An N-terminal methionine, the very first residue of the chain, marks the binding site on the target, a VOC family protein from Macrococcus. All structures and binding effects described here are computed, and none has been measured in a laboratory.

Target sequence: MMLKWDHLIHYIKNLESFEFPDQFLSVVAGGRHDKLGTYNKLSYFDLSYIEFIDVFDQSLVEKSAGDSNERLSFAATLKHTGYSEGFKRLCFRTDDIETLKDHFISCGRQVIGPNRMSRTKPDGEVISWQLLYIDDNSDRELPFFIQWNESDEDRKEALAPLFQQLTVKEIVLVTKDPAKLIAEWQDLLGAIFENGVLYIPESPAFTVTHGDSDGILSVTIQSHIEGTMTVRNGIYKFVQ

Starting minibinder, 76 residues: LRRIAADPGRYGRGGYDIRELFKALHTPAGKKKLAVLRRAFSLDPDDPAEAAEREEALEEYQELVQEFVERYLPRL

Computed backbone of the complex, before any changes:
Amino acid sequence: MMLKWDHLIHYIKNLESFEFPDQFLSVVAGGRHDKLGTYNKLSYFDLSYIEFIDVFDQSLVEKSAGDSNERLSFAATLKHTGYSEGFKRLCFRTDDIETLKDHFISCGRQVIGPNRMSRTKPDGEVISWQLLYIDDNSDRELPFFIQWNESDEDRKEALAPLFQQLTVKEIVLVTKDPAKLIAEWQDLLGAIFENGVLYIPESPAFTVTHGDSDGILSVTIQSHIEGTMTVRNGIYKFVQ
Amino acid sequence: LRRIAADPGRYGRGGYDIRELFKALHTPAGKKKLAVLRRAFSLDPDDPAEAAEREEALEEYQELVQEFVERYLPRL
């Protein structure tokens, strides 16, 4: 069983009217999570994507952040970060979330989940998934984990018209404690660390930088267009 | 433990299969590595009295990681 990068979450205020600058990324309507009070737009590269997410009901987000089963969810991240715009979370995909759970427990970690989730698409089709979180007593949030109930084959068939001819090459992480982040990604995620970079199969390179805070600094996308732009506190680099 | 490449022709290395990592971590060497790491993370990096001990534990961990990789992850 291998982990693969699934998505990057970018919180955007007023997402309803949001378009990516100069249409460098194709951004399509997603759905609503009525219990969480959020809605999203999606930018697919393949089965991996960027999720642009916004709040339509902050009281629901606050309620979810206080729930014992949701205290490591995106709702909790929003509350913890004061609803600031920018990159918020990383998610990795697995085809065997129960084995992944057992692995984390064997490493001495507590977990939340798997939590069953679903969403109804605009065409009425229901998609569903499971979420898993590592419960750690640290201030820094680890990536969370998803298993889609639909097969990758079926998902590729359904989503192929939305895939862009773009490749996410790098995600830059900033941390107050590089030694801890590197060790956690090695032992929990099976990452290989080489020359300041963490590697996961079928994933962008994850460059580790030392700073005053913990978070996701930038994403680098291979494209026919070149440029660096800051979009709602997220740094997007386009390289050839 | 076999390394799984992320993409043919990309620079750098892929990651490890989680089932193989789990098996390797259940050896005496793997358990020692996890124990040293757990001790390091129990120490406060902002407390001067604990910071030196934490650094020593992280140095020991790095030595164990290198030995673990060399022993269980032969080059392709």

In the starting model, binder Ile18 makes a backbone hydrogen bond with the target's Met1, and binder Tyr16 makes another with the target's Gly190. The binder's first helix lies against target His103, while its second and third helices meet the target between Asp177 and Asp187. All swaps are in the binder. Each mutant is built on, and compared with, the working design, meaning the best one so far.

## Mutant 1: Ile18

Swapping isoleucine 18 to threonine is predicted to leave the binder holding the target less tightly. The isoleucine, in the first helix, nestles among target Met1, Leu3, Leu100, His103 and Leu189, whereas the mutant cannot be placed reliably. A smaller, polar side chain probably suits this mostly hydrophobic pocket poorly. The starting design stays.

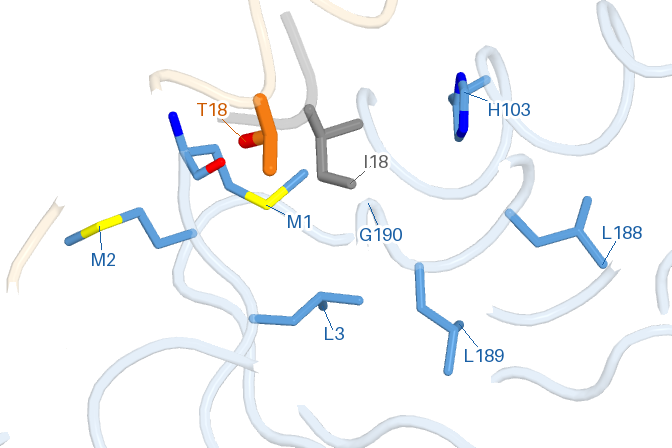
Isoleucine 18 to threonine, overlaid on the earlier pose, with the old side chain gray, the new one orange and target residues, including Met1, Leu3 and His103, blue. Dashes in these pictures mark polar contacts in a single prediction; the description keeps to bonds found in a majority of the models.

## Mutant 2: Tyr16

For the tyrosine 16 to threonine mutant, predicted affinity declines sharply. The loop tyrosine rests on target Gly190 and Ile192, and with threonine no dependable binding arrangement emerges. The short, branched side chain may fit this loop badly. Tyrosine is kept.

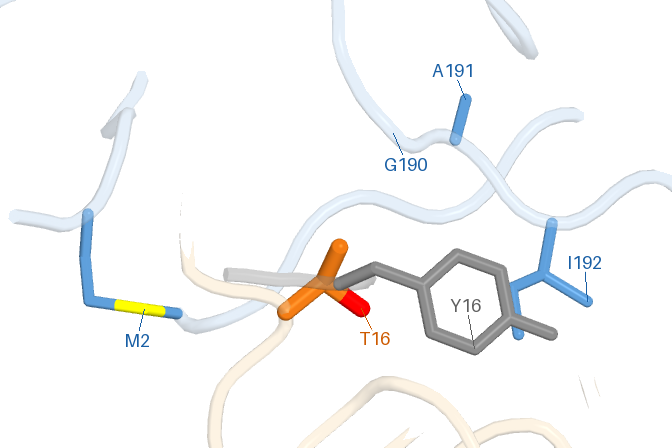
Tyrosine 16 to threonine, beside target Gly190, Ala191 and Ile192.

## Mutant 3: Phe22 and Leu25

Carrying phenylalanine 22 to histidine and leucine 25 to arginine, the modelled complex appears more stable than the working design. In the first helix, His22 keeps the old ring's contact with target His103, adds target Asp102 and hydrogen bonds to target Ser106. Leu25 only grazes the surface, whereas Arg25 lies on target Ser106 and Cys107 and forms a salt bridge with target Asp187. Both plausibly suit this polar patch, though this mutant cannot divide the credit. Both carry forward.

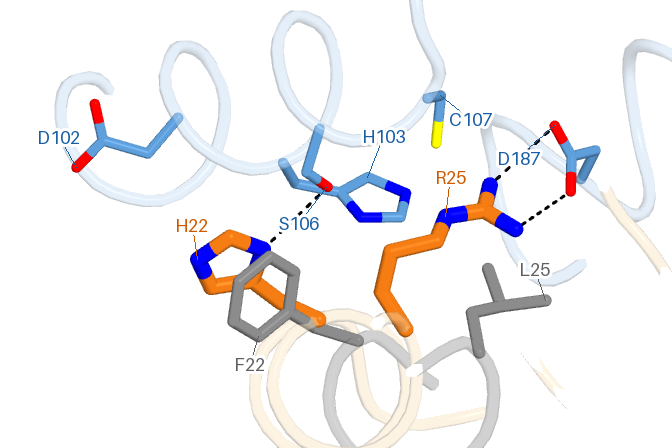
Phenylalanine 22 to histidine and leucine 25 to arginine, with target His103, Ser106 and Asp187.

## Mutant 4: Leu34

Swapping leucine 34 to serine is expected to make the binder more potent at binding. The leucine, in the second helix, touches target Cys107, while serine has no lasting target contact, so the contacts do not explain the gain. Ser34 joins the working design.

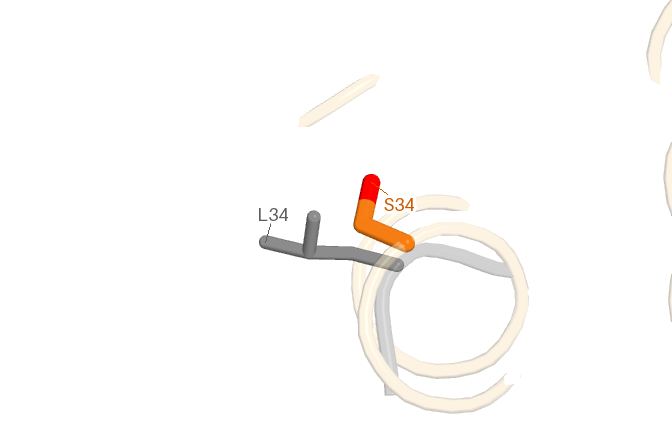
Leucine 34 to serine, with the old binder overlaid on the new pose and no target residue near enough to draw.

## Mutant 5: Ala6

By prediction, alanine 6 to leucine leaves the binder holding on about as tightly. The pose shifts, but neither side chain engages the target steadily from this loop, so the added bulk seems to have nothing to act on. Alanine stays.

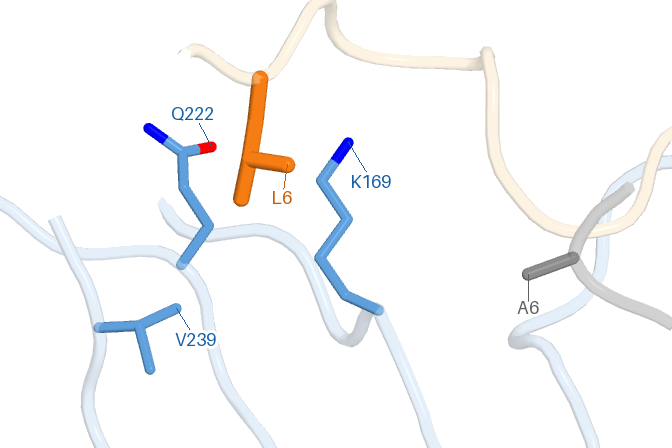
Alanine 6 to leucine, with target Lys169, Gln222 and Val239.

## Mutant 6: Ile4 and Gly15

With isoleucine 4 to threonine and glycine 15 to tyrosine, computed affinity holds roughly steady. Loop position 4 only skims the target either way. Unlike glycine, Tyr15 spreads over target Ile192, Tyr199, Ile200 and Pro201, but the binder moves and its Ile18 loses target Leu189. The gains and losses may cancel, and neither swap is kept.

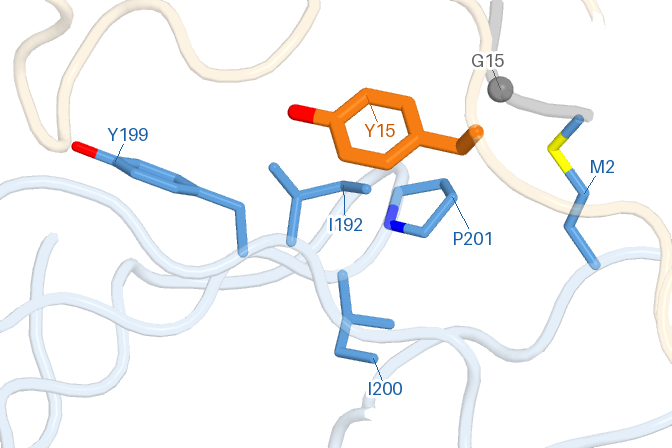
Glycine 15 to tyrosine, with target Ile192, Tyr199, Ile200 and Pro201.

## Mutant 7: Tyr16

Carrying tyrosine 16 to serine, the modelled complex appears about as stable as the working design, where the tyrosine now only brushes the target. In a shifted pose, serine sits against target Gly190 and makes a backbone hydrogen bond to it, while binder Arg13 and Val69 reach target Tyr199 and Ile192. The ring seems dispensable here, so threonine's earlier result may reflect its branching or the different background. The working design is unchanged.

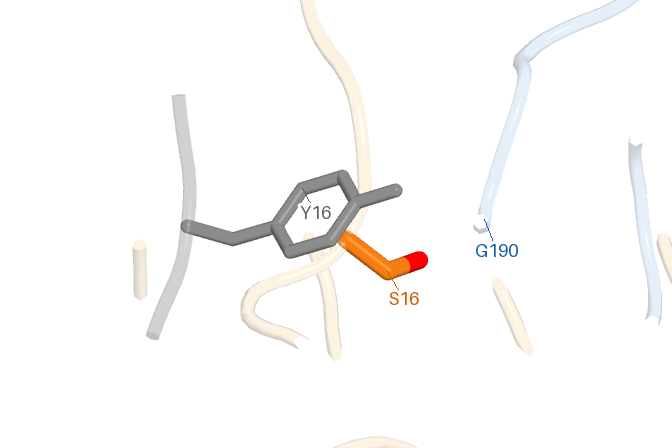
Tyrosine 16 to serine, next to target Gly190.

## Mutant 8: Ile4 and Leu21

Isoleucine 4 to valine with leucine 21 to arginine is predicted to make the binder far less potent at binding. Both original residues make only glancing contact, and the mutant finds no convincing pose. A long, charged side chain on the first helix may be hard to fit near target Gly190, but that swap is not tested alone. Both are dropped.

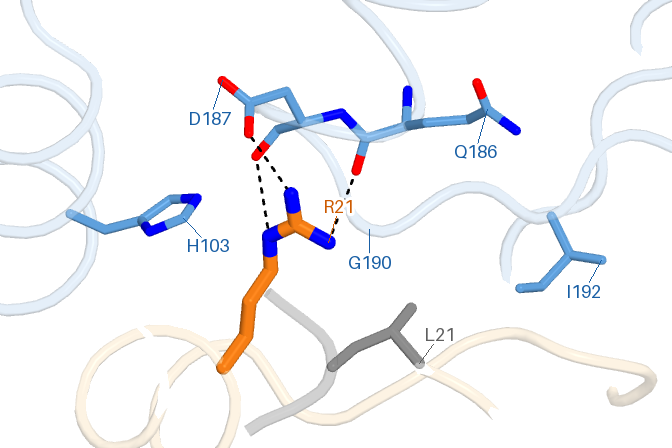
Leucine 21 to arginine, with target His103, Asp187 and Gly190.

## Mutant 9: Ile4

Swapping isoleucine 4 to leucine is expected to leave binding about as tight. A faint contact with target Lys169 and Ala205 disappears, which suggests that it contributes little. Isoleucine stays.

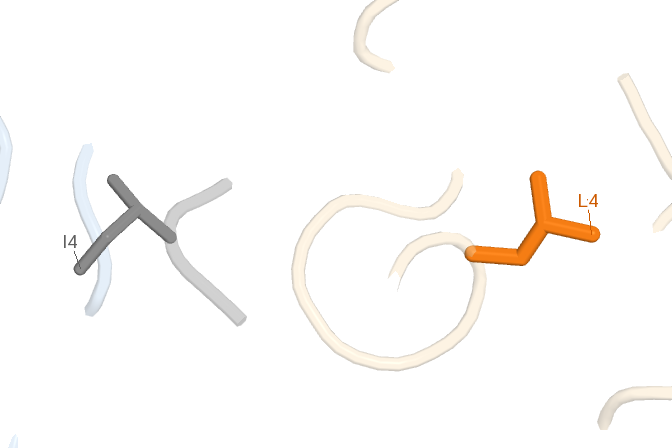
Isoleucine 4 to leucine, with no target residue near enough to draw.

## Mutant 10: Ile18 and Tyr61

For the mutant with isoleucine 18 to leucine and tyrosine 61 to tryptophan, predicted affinity falls steeply. Ile18 occupies the pocket by target Leu3, and Tyr61, in the third helix, just reaches target Gln186. The mutant has no reliable placement. The pocket may be selective for shape, or the larger ring may crowd the interface. Neither swap is kept.

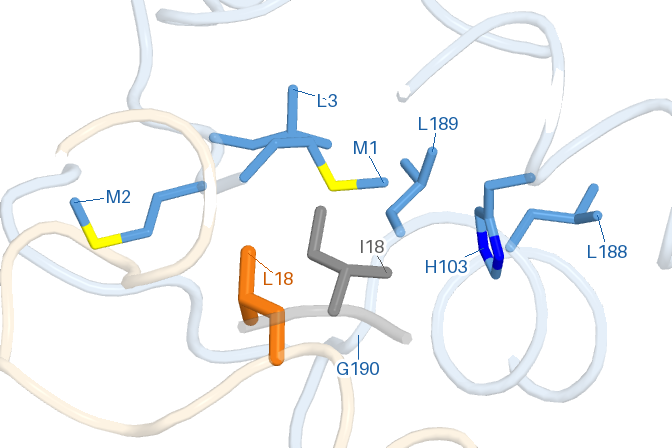
Isoleucine 18 to leucine, overlaid on the earlier pose among target Met1, Leu3, His103 and Leu189.

## Mutant 11: Ile4, Phe41 and Gln62

Carrying isoleucine 4 to tryptophan, phenylalanine 41 to valine and glutamine 62 to tyrosine, the modelled complex appears much less stable. Trp4 remains marginal, while Val41 and Tyr62 gain contacts with target Ala179 and Phe193. However, the binder shifts, parting its Ile18 from target Leu3 and its His22 from target His103. Those central losses probably outweigh the additions, and all three swaps are dropped.

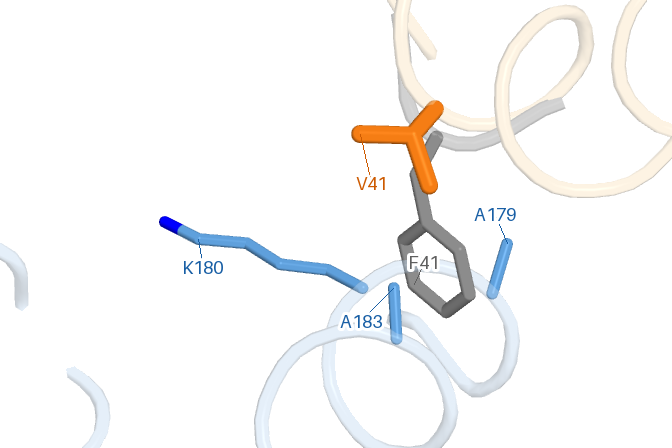
Phenylalanine 41 to valine, with target Ala179, Lys180 and Ala183.

## Mutant 12: His26, Gln62 and Val65

Together, histidine 26 to asparagine, glutamine 62 to glutamate and valine 65 to glutamine are predicted to make a more potent binder. None of the old residues holds a target contact, nor does Asn26. On the third helix, Glu62 and Gln65 both lie against target Glu194, and they hydrogen bond to the target backbone at Asn195 and Phe193, respectively. Long polar side chains plausibly suit these exposed backbone groups, though no swap is isolated.

The pose also adjusts, adding hydrogen bonds from binder Gly9 to target Ser203 and from binder Tyr11 to target Glu194. All three swaps enter the working design.

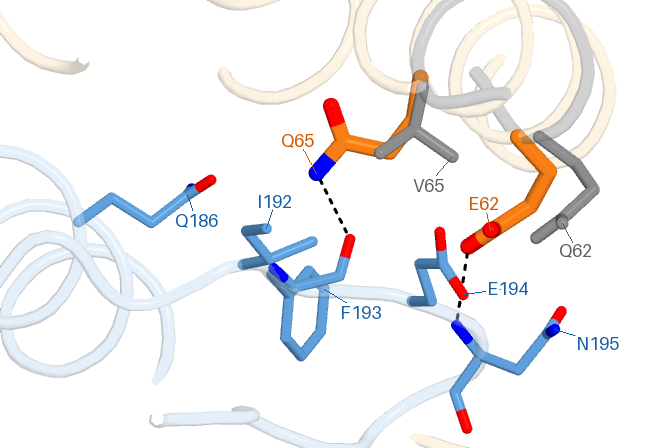
Glutamine 62 to glutamate and valine 65 to glutamine, with target Phe193, Glu194 and Asn195.

## Mutant 13: His22 and Phe41

Histidine 22 to phenylalanine with phenylalanine 41 to leucine is computed to leave binding much looser. In the working design, His22 now touches target His103, Cys107 and Asp187, and Phe41, in the second helix, covers target Ala179, Ile182 and Phe193. Phe22 keeps target His103 but moves to target Asp102 and Ser106, while Leu41 meets only target Lys180. The new hydrogen bonds from binder Gly9 and Tyr11 break as the pose shifts. Either swap could be responsible, and neither is kept.

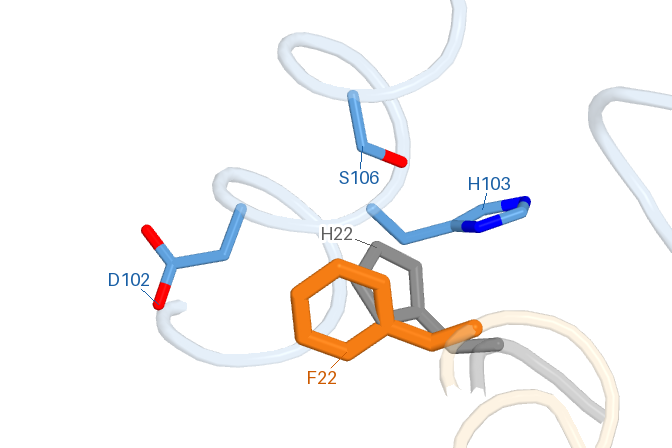
Histidine 22 to phenylalanine, with target Asp102, His103 and Ser106.

## Mutant 14: Leu1, Ile4 and Tyr16

With leucine 1 to tryptophan, isoleucine 4 to leucine and tyrosine 16 to asparagine, predicted affinity drops heavily. Tyr16 now hydrogen bonds to the backbone of target Gly190 and rests on target Ile192 and Pro201, whereas asparagine merely grazes target Met2. Trp1 reaches target Gly196, and position 4 stays out of contact. The lost tyrosine contacts are a plausible but unproven cause. The working design stands.

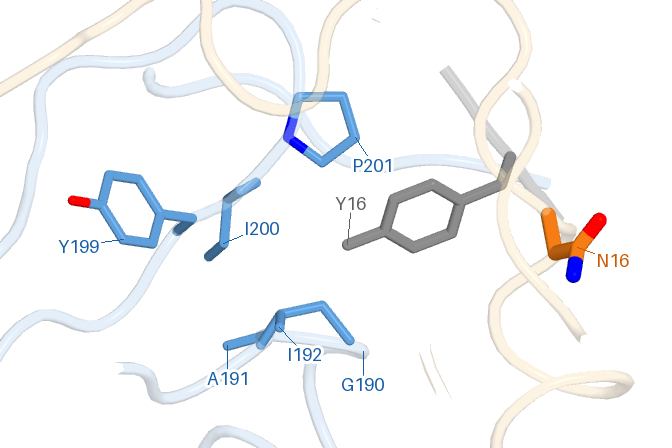
Tyrosine 16 to asparagine, with target Gly190, Ile192 and Pro201.

## Mutant 15: His22

Carrying histidine 22 to phenylalanine alone, the modelled complex appears far less stable. The ring keeps target His103 but trades target Cys107 and Asp187 for Ser106. The binder moves, and its Gly9 and Tyr16 lose their hydrogen bonds to the target backbone. This isolates position 22, where the smaller, polar histidine probably fits better beside the target's aspartate. Histidine stays.

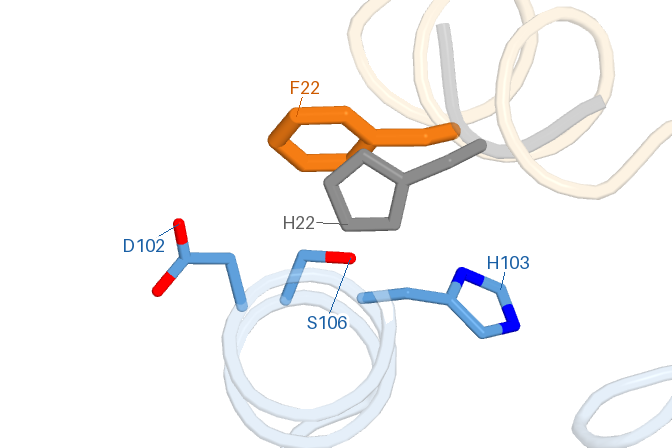
Histidine 22 to phenylalanine, with the old binder overlaid on the new pose beside target Asp102, His103 and Ser106.

## Mutant 16: Tyr16 and Phe41

Tyrosine 16 to asparagine with phenylalanine 41 to glutamate is expected to make a much less potent binder. Asn16 keeps the hydrogen bond to target Gly190 but loses target Ile192. In a shifted pose, Glu41 leaves the hydrophobic patch and pairs with target Arg109, close to the like charge of target Glu184. The salt bridge apparently cannot offset the lost packing and possible repulsion. Both swaps are dropped.

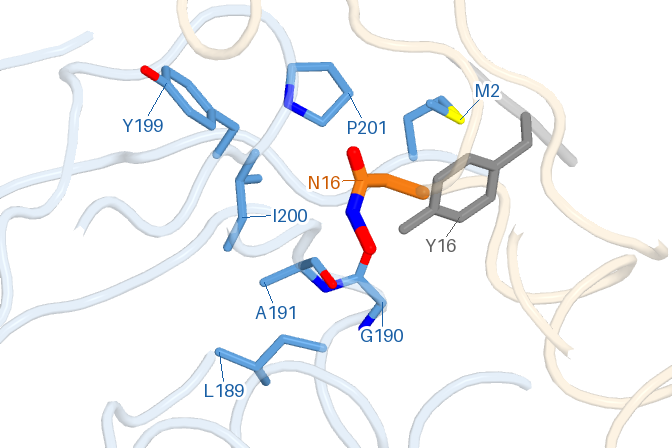
Tyrosine 16 to asparagine, near target Gly190, Tyr199 and Pro201.

## Mutant 17: Ala6, Ile18 and Arg25

By prediction, alanine 6 to arginine, isoleucine 18 to tryptophan and arginine 25 to alanine leave the binder holding far less tightly. Arg6 finds no steady partner. Trp18 keeps the backbone bond to target Met1 and reaches target Leu100, but no longer packs against target Met1, Met2, Leu189 or Gly190. Ala25 gives up the hydrogen bond to target Gln186 and the salt bridge to target Asp187, which binder Lys33 takes over as the pose shifts. An oversized pocket residue and the missing arginine may both count. None of the swaps is kept.

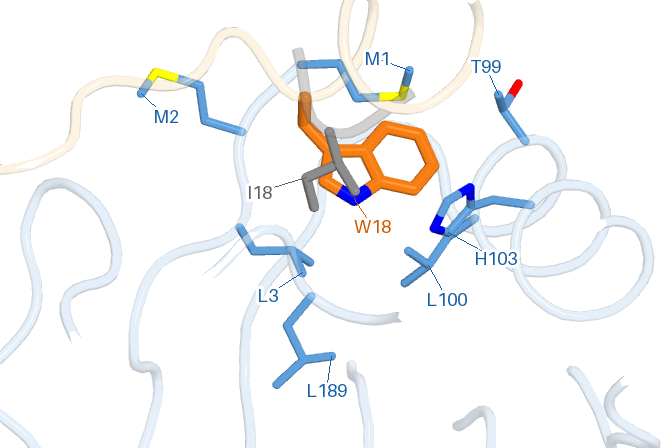
Isoleucine 18 to tryptophan, among target Met1, Leu3, Leu100 and His103.

## Mutant 18: Asp17, Lys33 and Phe41

For aspartate 17 to lysine, lysine 33 to arginine and phenylalanine 41 to threonine, computed affinity declines sharply. Loop position 17 exchanges its hydrogen bond to the backbone of target Met1 for contact with target Met2. Arg33 gains a salt bridge with target Asp187, but Thr41 leaves the hydrophobic patch and hardly reaches target Lys180. The binder adopts a different pose, possibly because two anchors go at once. The working design stands.

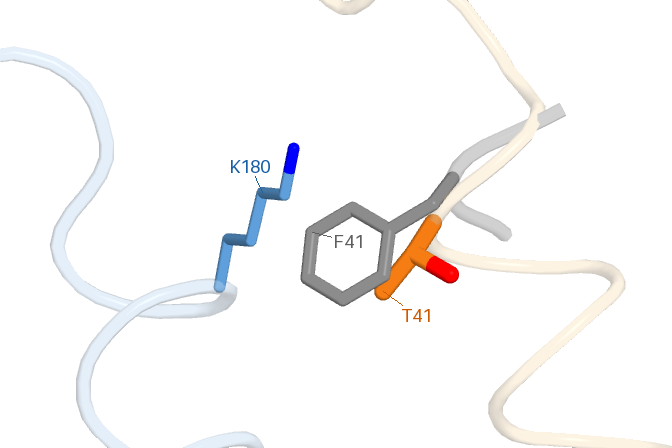
Phenylalanine 41 to threonine, near target Lys180.

## The best design and what the target wants

The best design overall is mutant 12, which is predicted to bind far better than the start. It carries His22, Arg25, Asn26, Ser34, Glu62 and Gln65.

Final sequence: LRRIAADPGRYGRGGYDIRELHKARNTPAGKKKSAVLRRAFSLDPDDPAEAAEREEALEEYEELQQEFVERYLPRL

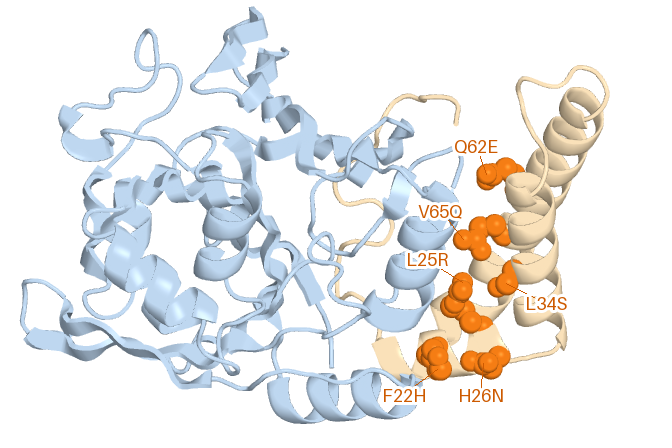
The whole final complex, with the target pale blue, the binder pale orange and the side chains that differ from the start as orange spheres.

The predictions favor a binder centered on Ile18, with its backbone bonded to target Met1 and its medium-sized hydrophobic side chain among target Leu3, His103 and Leu189. Further along that helix they favor polar residues: His22 against target His103 and Asp187, and Arg25 pairing with the same aspartate. Ile18 and His22 each have support from a single swap, as does Ser34, whose benefit the contacts leave unexplained.

Evidence from combined swaps favors an aromatic Phe41 on target Ala179, Ile182 and Phe193, and long hydrogen-bonding side chains at binder positions 62 and 65 along the target backbone from Phe193 to Asn195. In the final pose, binder Tyr16 and Asp17 tie the loop to target Gly190 and Met1. Binder positions 4 and 6 show little effect when changed alone.

The predictions argue against threonine at binder positions 16 or 18 and phenylalanine at 22. Less directly, they disfavor leucine or tryptophan at 18, asparagine at 16, arginine at 21, and smaller or charged residues at 41. New contacts elsewhere bring no predicted gain when the binder also loses its hold on target Leu3 or on the hydrophobic patch around target Phe193.